# Recognition of a Rieske [2Fe-2S] domain-containing protein by a helical minibinder

The target is a Rieske [2Fe-2S] domain-containing protein from Actinomycetota, possibly one domain of it: MPTTDDIVRELMDREQLKELRAKYFRCLDLRDHEGFRSVFTEDAVLEVPEVDLILRGHEEIADKVLASLTGAVSAHHGHTHELAITGPDTATGIWAMQDIVEWPPTASGERIGITGVGHYHDEYLKQDGQWRIAKVRLVRIRVQSLSDL

The starting design is a 94-residue minibinder: GYARRRRHLIVNLRFARERLQGIRRKVERDEFTRSNEMAVRMLKLWLRALRSQFAEVLRNPALRALHEALSRLAEELKNEIAIRKVERARRRGQ

Here is the predicted structure of the unmutated complex.
Amino acid sequence: MPTTDDIVRELMDREQLKELRAKYFRCLDLRDHEGFRSVFTEDAVLEVPEVDLILRGHEEIADKVLASLTGAVSAHHGHTHELAITGPDTATGIWAMQDIVEWPPTASGERIGITGVGHYHDEYLKQDGQWRIAKVRLVRIRVQSLSDL
Amino acid sequence: GYARRRRHLIVNLRFARERLQGIRRKVERDEFTRSNEMAVRMLKLWLRALRSQFAEVLRNPALRALHEALSRLAEELKNEIAIRKVERARRRGQ
């Protein structure tokens, strides 16, 4: 039987994981490089199978993901999570997501950007009392160019 | 500043080059996937965004030439993939 302390610990872990994921989105959309890098473990992996992309390590993830958004306005949102504490220092999560990334239009007024829907599949590790993301797999159901809308 | 924006462009152009060269190798081997086709479409969009956003940095001839070469490569890969998809469909129809 789980103790009261075990129950409280699980509830706190779940809240901390929600905050971690919120920090991911905020730092991403604000181009906060230090904050964004800090949500990952050192050897984290980010995968986007839709476009056959794999990035390895928190430095490469932060450098390339944030550079790719330079000059854009973006909103990355996650919802309706399914979190599981799988061990004292391990957890997983699934987050429904939607995003928009938009650059200023061309001189002729053509929109440049994308909007998408899908799910983040996360693996988490607790390191030195801090939850971090060890793996992100972004599985997009659909991505549309803003010029098609 | 200008120096920071130039570093960002260079990082993005190197990343785009790495992605396009990898996809080109798969296309040459007839090993490309729907994911690679989608990646080319997204890279084309991204290269257009870079041209718009870094116009002042792209006054540098070497950076402009690199951006133009990558844009041509992306267009070529889009077209080559389209041709090979038709060829694959014909073979499957047999």

The target site includes a strand bearing D52 and L53, the preceding P49–V51 loop, and a helix bearing K64, A67 and S68. It extends over T70 to W103, E110 and the nonpolar I112, I114 and V143. The binder faces it with two helices. All structures and binding effects here are computed predictions, not measurements.

Each design is compared with the parent sequence, the best so far. Edited positions belong to the binder, and the residues they contact belong to the target.

## 1. Positions 35, 36 and 38

The edits, all in helix 2, are S to G at position 35, N to D at 36 and M to R at 38. S35 hydrogen-bonds to the backbone of P49 and E50, N36 hydrogen-bonds to D52, and M38 rests on E50 and V51.

Predicted binding is greatly reduced. G35 only grazes the loop, R38 keeps E50 but loses V51, and D36 lies near D52. Lost contact and like-charge repulsion may both contribute.

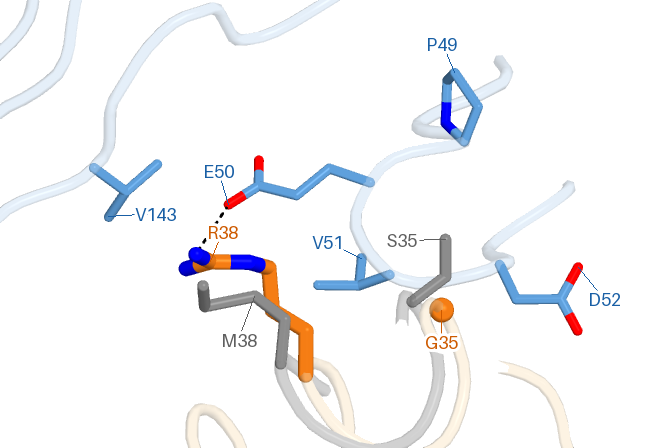
Edits at 35 and 38 beside target P49–D52, with old side chains gray, new ones orange and target residues blue. Here and below, any dashes link polar atoms that lie close in one sampled model; a bond that most other predictions lack is treated as absent in the text.

## 2. Positions 18, 35 and 36

This design changes E to K at position 18, S to N at 35 and N to K at 36. E18, in helix 1, forms a salt bridge with K64, while S35 and N36 hold the P49–D52 segment.

Predicted affinity falls sharply, and no reliable pose emerges. K18 might repel K64, but the edits cannot be separated.

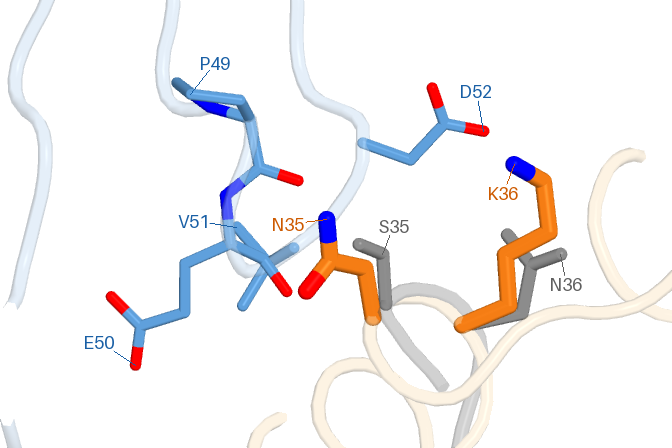
Edits at 35 and 36, overlaid on the parent pose near target P49–D52.

## 3. Positions 19 and 48

The edits are R to I at position 19 and R to G at 48. R19, in helix 1, hydrogen-bonds to the backbone of V51 and D52 and lies against L53. R48, in helix 2, pairs with E110.

Predicted affinity is lower. I19 touches V51, G48 has no lasting partner, and the binder shifts, losing its S35 contacts. Neither new residue can supply arginine's polar interactions, which likely matters.

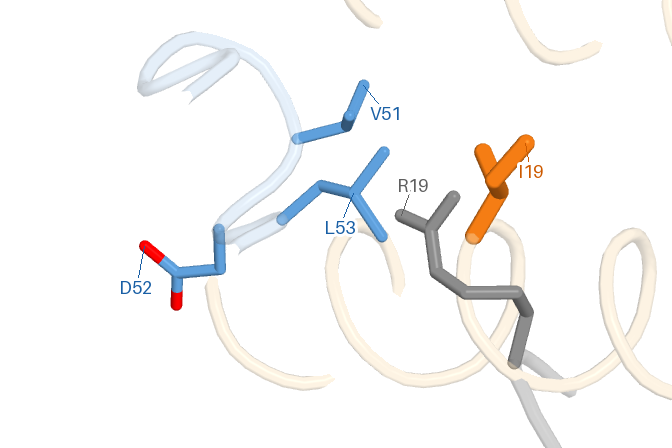
R to I at position 19, with target V51, D52 and L53.

## 4. Positions 4 and 35

Here the edits are R to E at position 4 and S to P at 35. R4, in helix 1, makes no stable contact. S35 bonds to the loop backbone and touches V51.

Predicted binding is improved, and this design becomes the parent sequence. P35 nestles against E50, V51 and D52, although binder M38 loses E50. The rigid ring may fit the loop well enough to replace the hydrogen bonds. E4 makes no steady contact, but an indirect contribution remains possible.

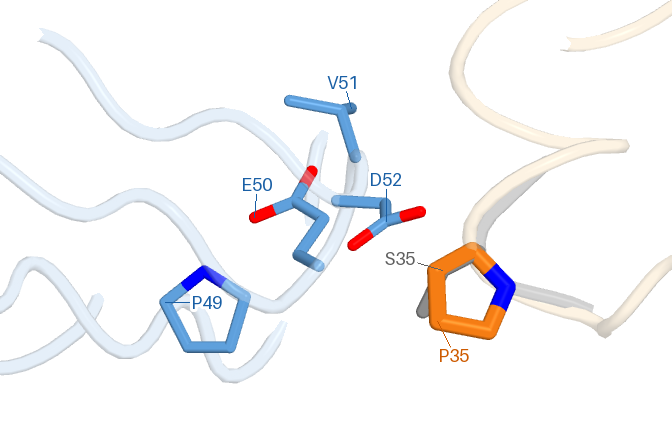
S to P at position 35, with target P49–D52.

## 5. Positions 15 and 45

The edits are F to Q at position 15 and L to Y at 45. F15, in helix 1, covers L53, L55 and K64. L45, in helix 2, rests on I112 and G113.

Predicted affinity is much lower. Y45 touches I114 and hydrogen-bonds to the G113 backbone, but Q15 retains only K64, and binder R19 loses its bond to D52. Uncovering the target leucines probably outweighs any gain.

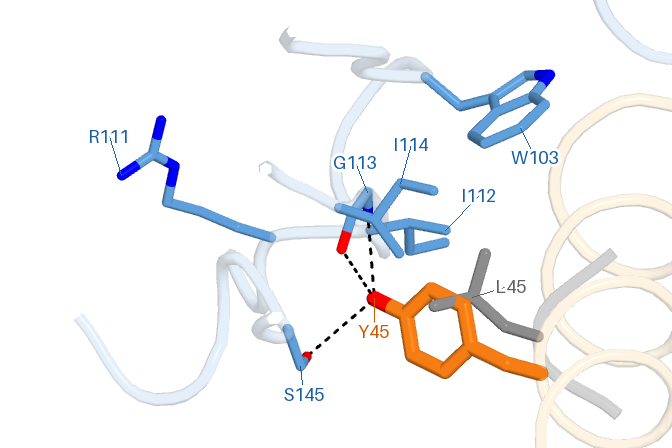
L to Y at position 45, with target W103 and R111–I114.

## 6. Positions 15 and 19

This design changes F to Y at position 15 and R to K at 19. Both original residues touch L53, and R19 also bonds to the adjacent backbone.

Predicted binding is severely reduced, with no dependable pose. These edits look conservative, but tyrosine adds a hydroxyl near leucines and lysine lacks arginine's forked hydrogen-bonding group. Either could matter.

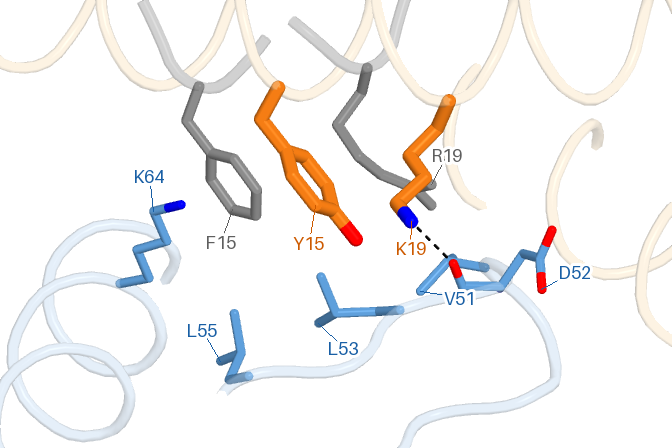
Edits at 15 and 19, with target V51–L53, L55 and K64.

## 7. Positions 12, 45 and 48

The edits are N to Q at position 12, L to H at 45 and R to K at 48. N12, in helix 1, hydrogen-bonds to the A67 backbone, L45 meets I112 and G113, and R48 pairs with E110.

Predicted affinity decreases steeply. The placement is uncertain, so contacts cannot explain the loss.

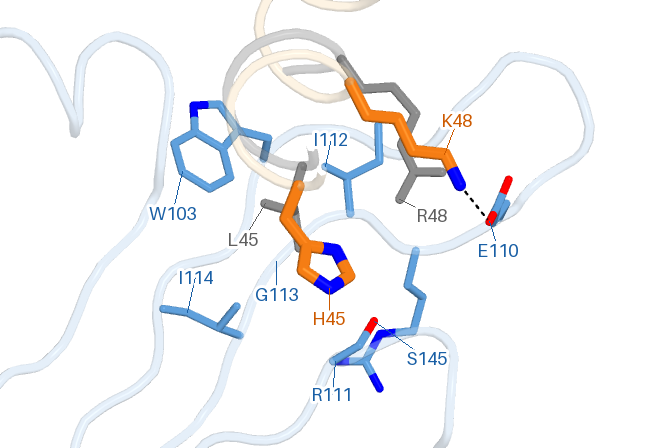
Edits at 45 and 48, with target W103 and E110–I114.

## 8. Position 36

The only edit is N to R at position 36, where asparagine hydrogen-bonds to D52.

Predicted affinity decreases. R36 forms a salt bridge with D52, yet binder P35 loses V51 and D52, and binder M38 loses V51. The longer side chain appears to gain its charge pair at the expense of neighbouring fit.

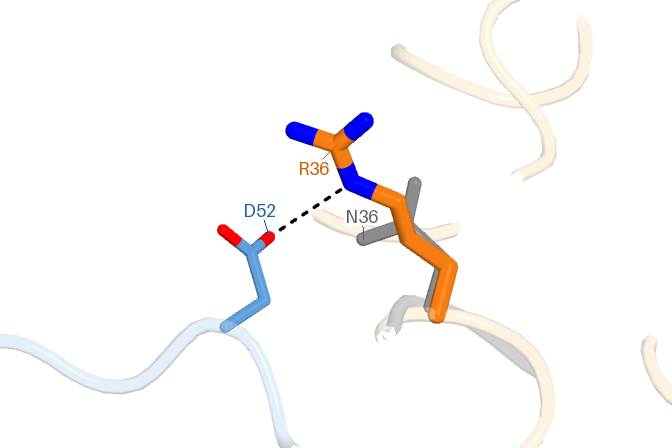
N to R at position 36, with target D52.

## 9. Positions 42 and 49

Helix 2 receives M to L at position 42 and A to I at 49. M42 brushes V51, I114 and V143, while A49 sits against W103.

Predicted binding is essentially unchanged, and the parent sequence stays. L42 meets V51 and I49 adds I112, but binder M38 and L45 lose contacts. Gains and losses seem to cancel.

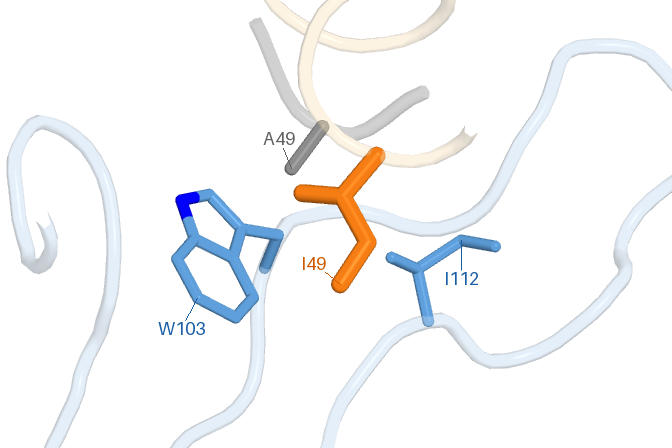
A to I at position 49, with target W103 and I112.

## 10. Positions 35 and 42

The edits are P to L at position 35 and M to Q at 42. P35 lies against E50–D52, and M42 lightly contacts nonpolar side chains.

Predicted affinity is far lower, and the pose is unresolved. Leucine may fit the loop poorly, or glutamine may be too polar for its surroundings.

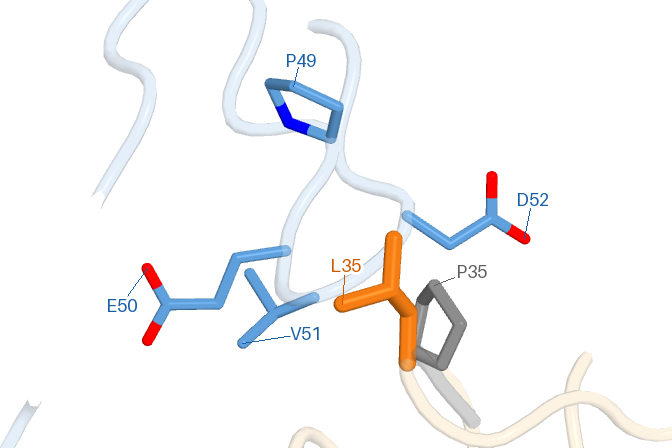
P to L at position 35, overlaid on the parent pose near target P49–D52.

## 11. Positions 15 and 19

This design changes F to K at position 15 and R to Y at 19, the residues that share L53.

Predicted binding is strongly reduced, with no trustworthy placement. Plausible causes are a positive charge near K64 and the loss of arginine's backbone bonds.

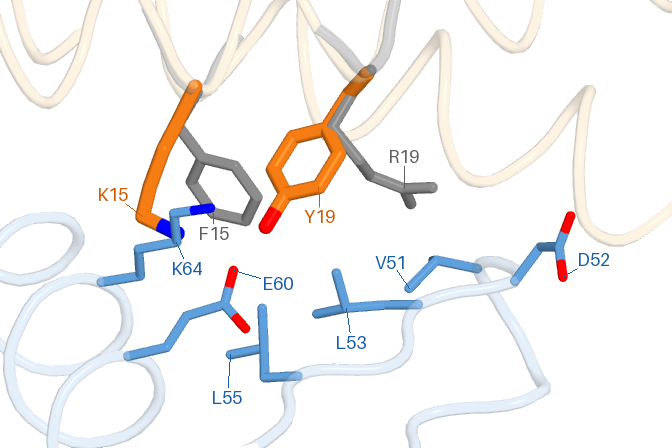
Edits at 15 and 19, overlaid on the parent pose near target V51–L53, L55 and K64.

## 12. Positions 12 and 39

The edits are N to Y at position 12 and A to Y at 39. N12 bonds to A67, and A39, in helix 2, touches V51.

Predicted affinity drops markedly, and no clear pose is found. One or both rings may be too large for these close contacts.

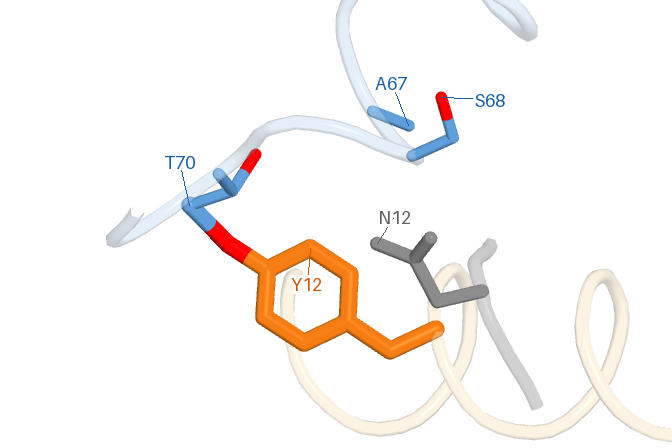
N to Y at position 12, with target A67, S68 and T70.

## 13. Position 35

The single edit is P to E at position 35, where proline rests against E50, V51 and D52.

This alone greatly reduces predicted binding and leaves the pose uncertain. Glutamate probably suffers beside the acidic E50 and D52, and it also gives up the compact ring.

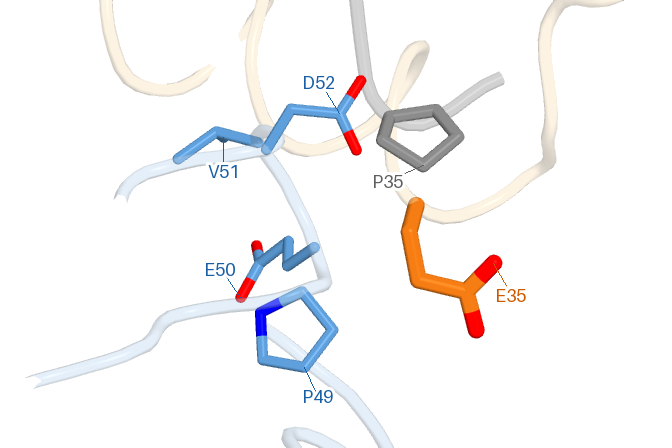
P to E at position 35, with target P49–D52.

## 14. Position 53

The edit is Q to N at position 53 in helix 2. Q53 touches G71, W103 and P104.

Predicted affinity increases, making this the parent sequence. N53 hydrogen-bonds to the T70 backbone. The shorter side chain may position its amide better among these loops.

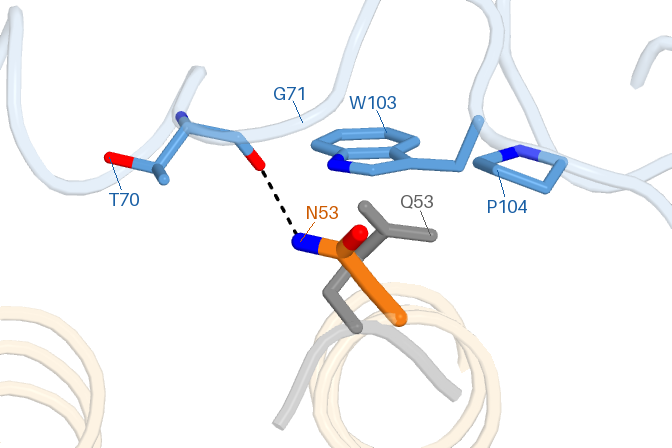
Q to N at position 53, with target T70, G71, W103 and P104.

## 15. Positions 15 and 36

The edits are F to Y at position 15 and N to D at 36. F15 covers L53, L55 and K64, and N36 bonds to D52.

Predicted affinity is much lower. Y15 loses L55, and D36 sits near the like charge of D52. Binder R19 loses L53 and its D52 bond, and binder M42 loses V143. Repulsion and poorer packing may both be responsible.

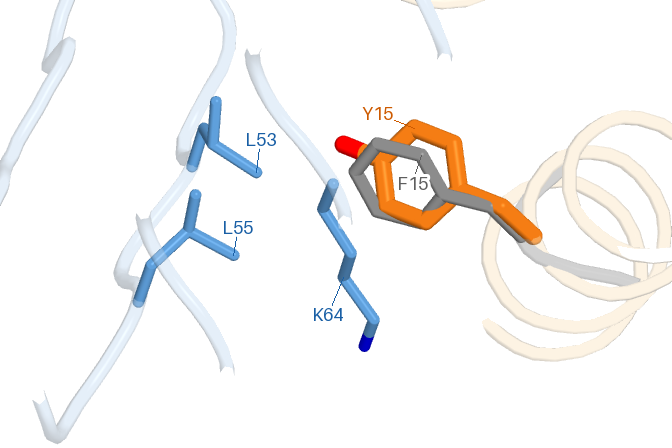
F to Y at position 15, with target L53, L55 and K64.

## 16. Positions 19, 46 and 53

This design changes R to Q at position 19, W to L at 46 and N to Q at 53. R19 and N53 make their backbone bonds, while W46, in helix 2, bonds to the S68 backbone and touches W103.

Predicted binding is heavily reduced. The binder moves, and none of the new residues holds a steady contact. Removing several backbone anchors together is a likely cause.

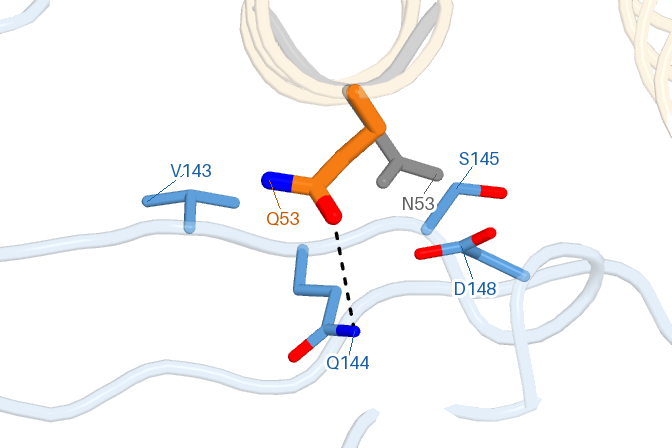
N to Q at position 53, with the parent binder overlaid on the new pose near target V143–S145 and D148.

## 17. Positions 8, 11 and 46

The edits are H to D at position 8, V to I at 11 and W to L at 46. In helix 1, H8 hydrogen-bonds to T70 and V11 touches A67. W46 contacts S68 and W103.

Predicted affinity is higher, and all three edits are kept. D8 preserves the T70 bond and I11 also reaches K64, while L46 only skims S68 and binder F15 loses L55. The extra reach of I11 may help, though no edit is isolated. Tryptophan at 46 is dispensable in this setting.

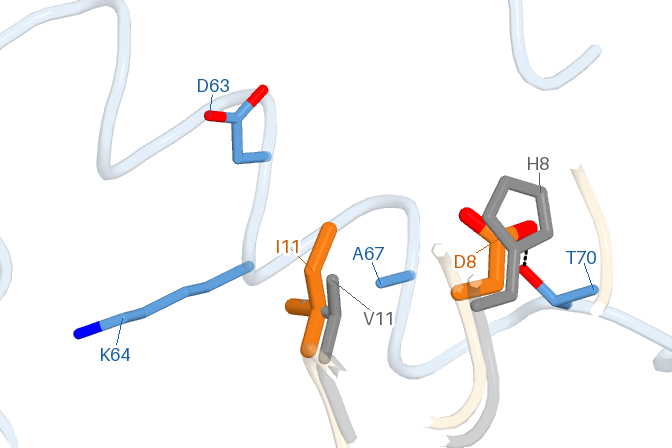
Edits at 8 and 11, with target D63, K64, A67 and T70.

## What the target asks of a binder

Design 17 is the best overall, with a confidently modelled interface and much higher predicted affinity than the start: GYAERRRDLIINLRFARERLQGIRRKVERDEFTRPNEMAVRMLKLLLRALRSNFAEVLRNPALRALHEALSRLAEELKNEIAIRKVERARRRGQ

It carries E4, D8, I11, P35, L46 and N53.

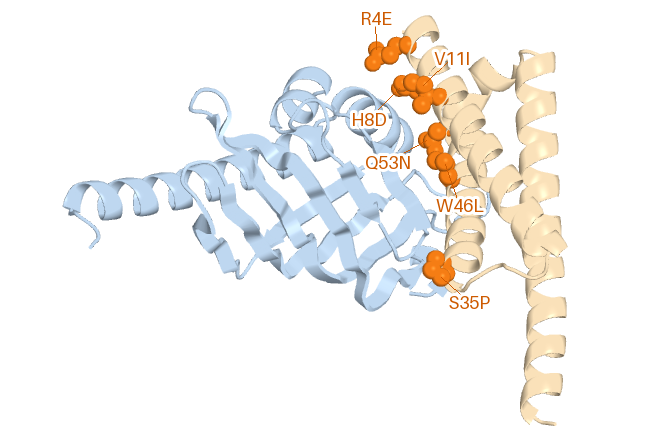
The final complex, with the target pale blue, the binder pale orange and changed side chains as orange spheres.

In binder helix 1, the predictions favor phenylalanine at 15 over target L53 and K64, and arginine at 19 against the V51–D52 backbone. Every design replacing either has lower predicted affinity, though always with other edits present. D8, I11 and N12 engage the target from K64 to T70, and K26 pairs with D52.

In helix 2, they favor proline at 35 and asparagine at 36 beside the acidic loop. Nonpolar M38, A39, M42, L45 and A49 cover target V51, I114, V143 and W103, and R48 pairs with E110. Asparagine is preferred to glutamine at 53, although in the final complex it rests against P104 without the T70 bond.

The predictions argue against acidic side chains near target E50 and D52, arginine at binder position 36, and, less certainly, large rings at 12 or 39. They give little reward to a new salt bridge or hydrogen bond that comes with a loss of surrounding fit.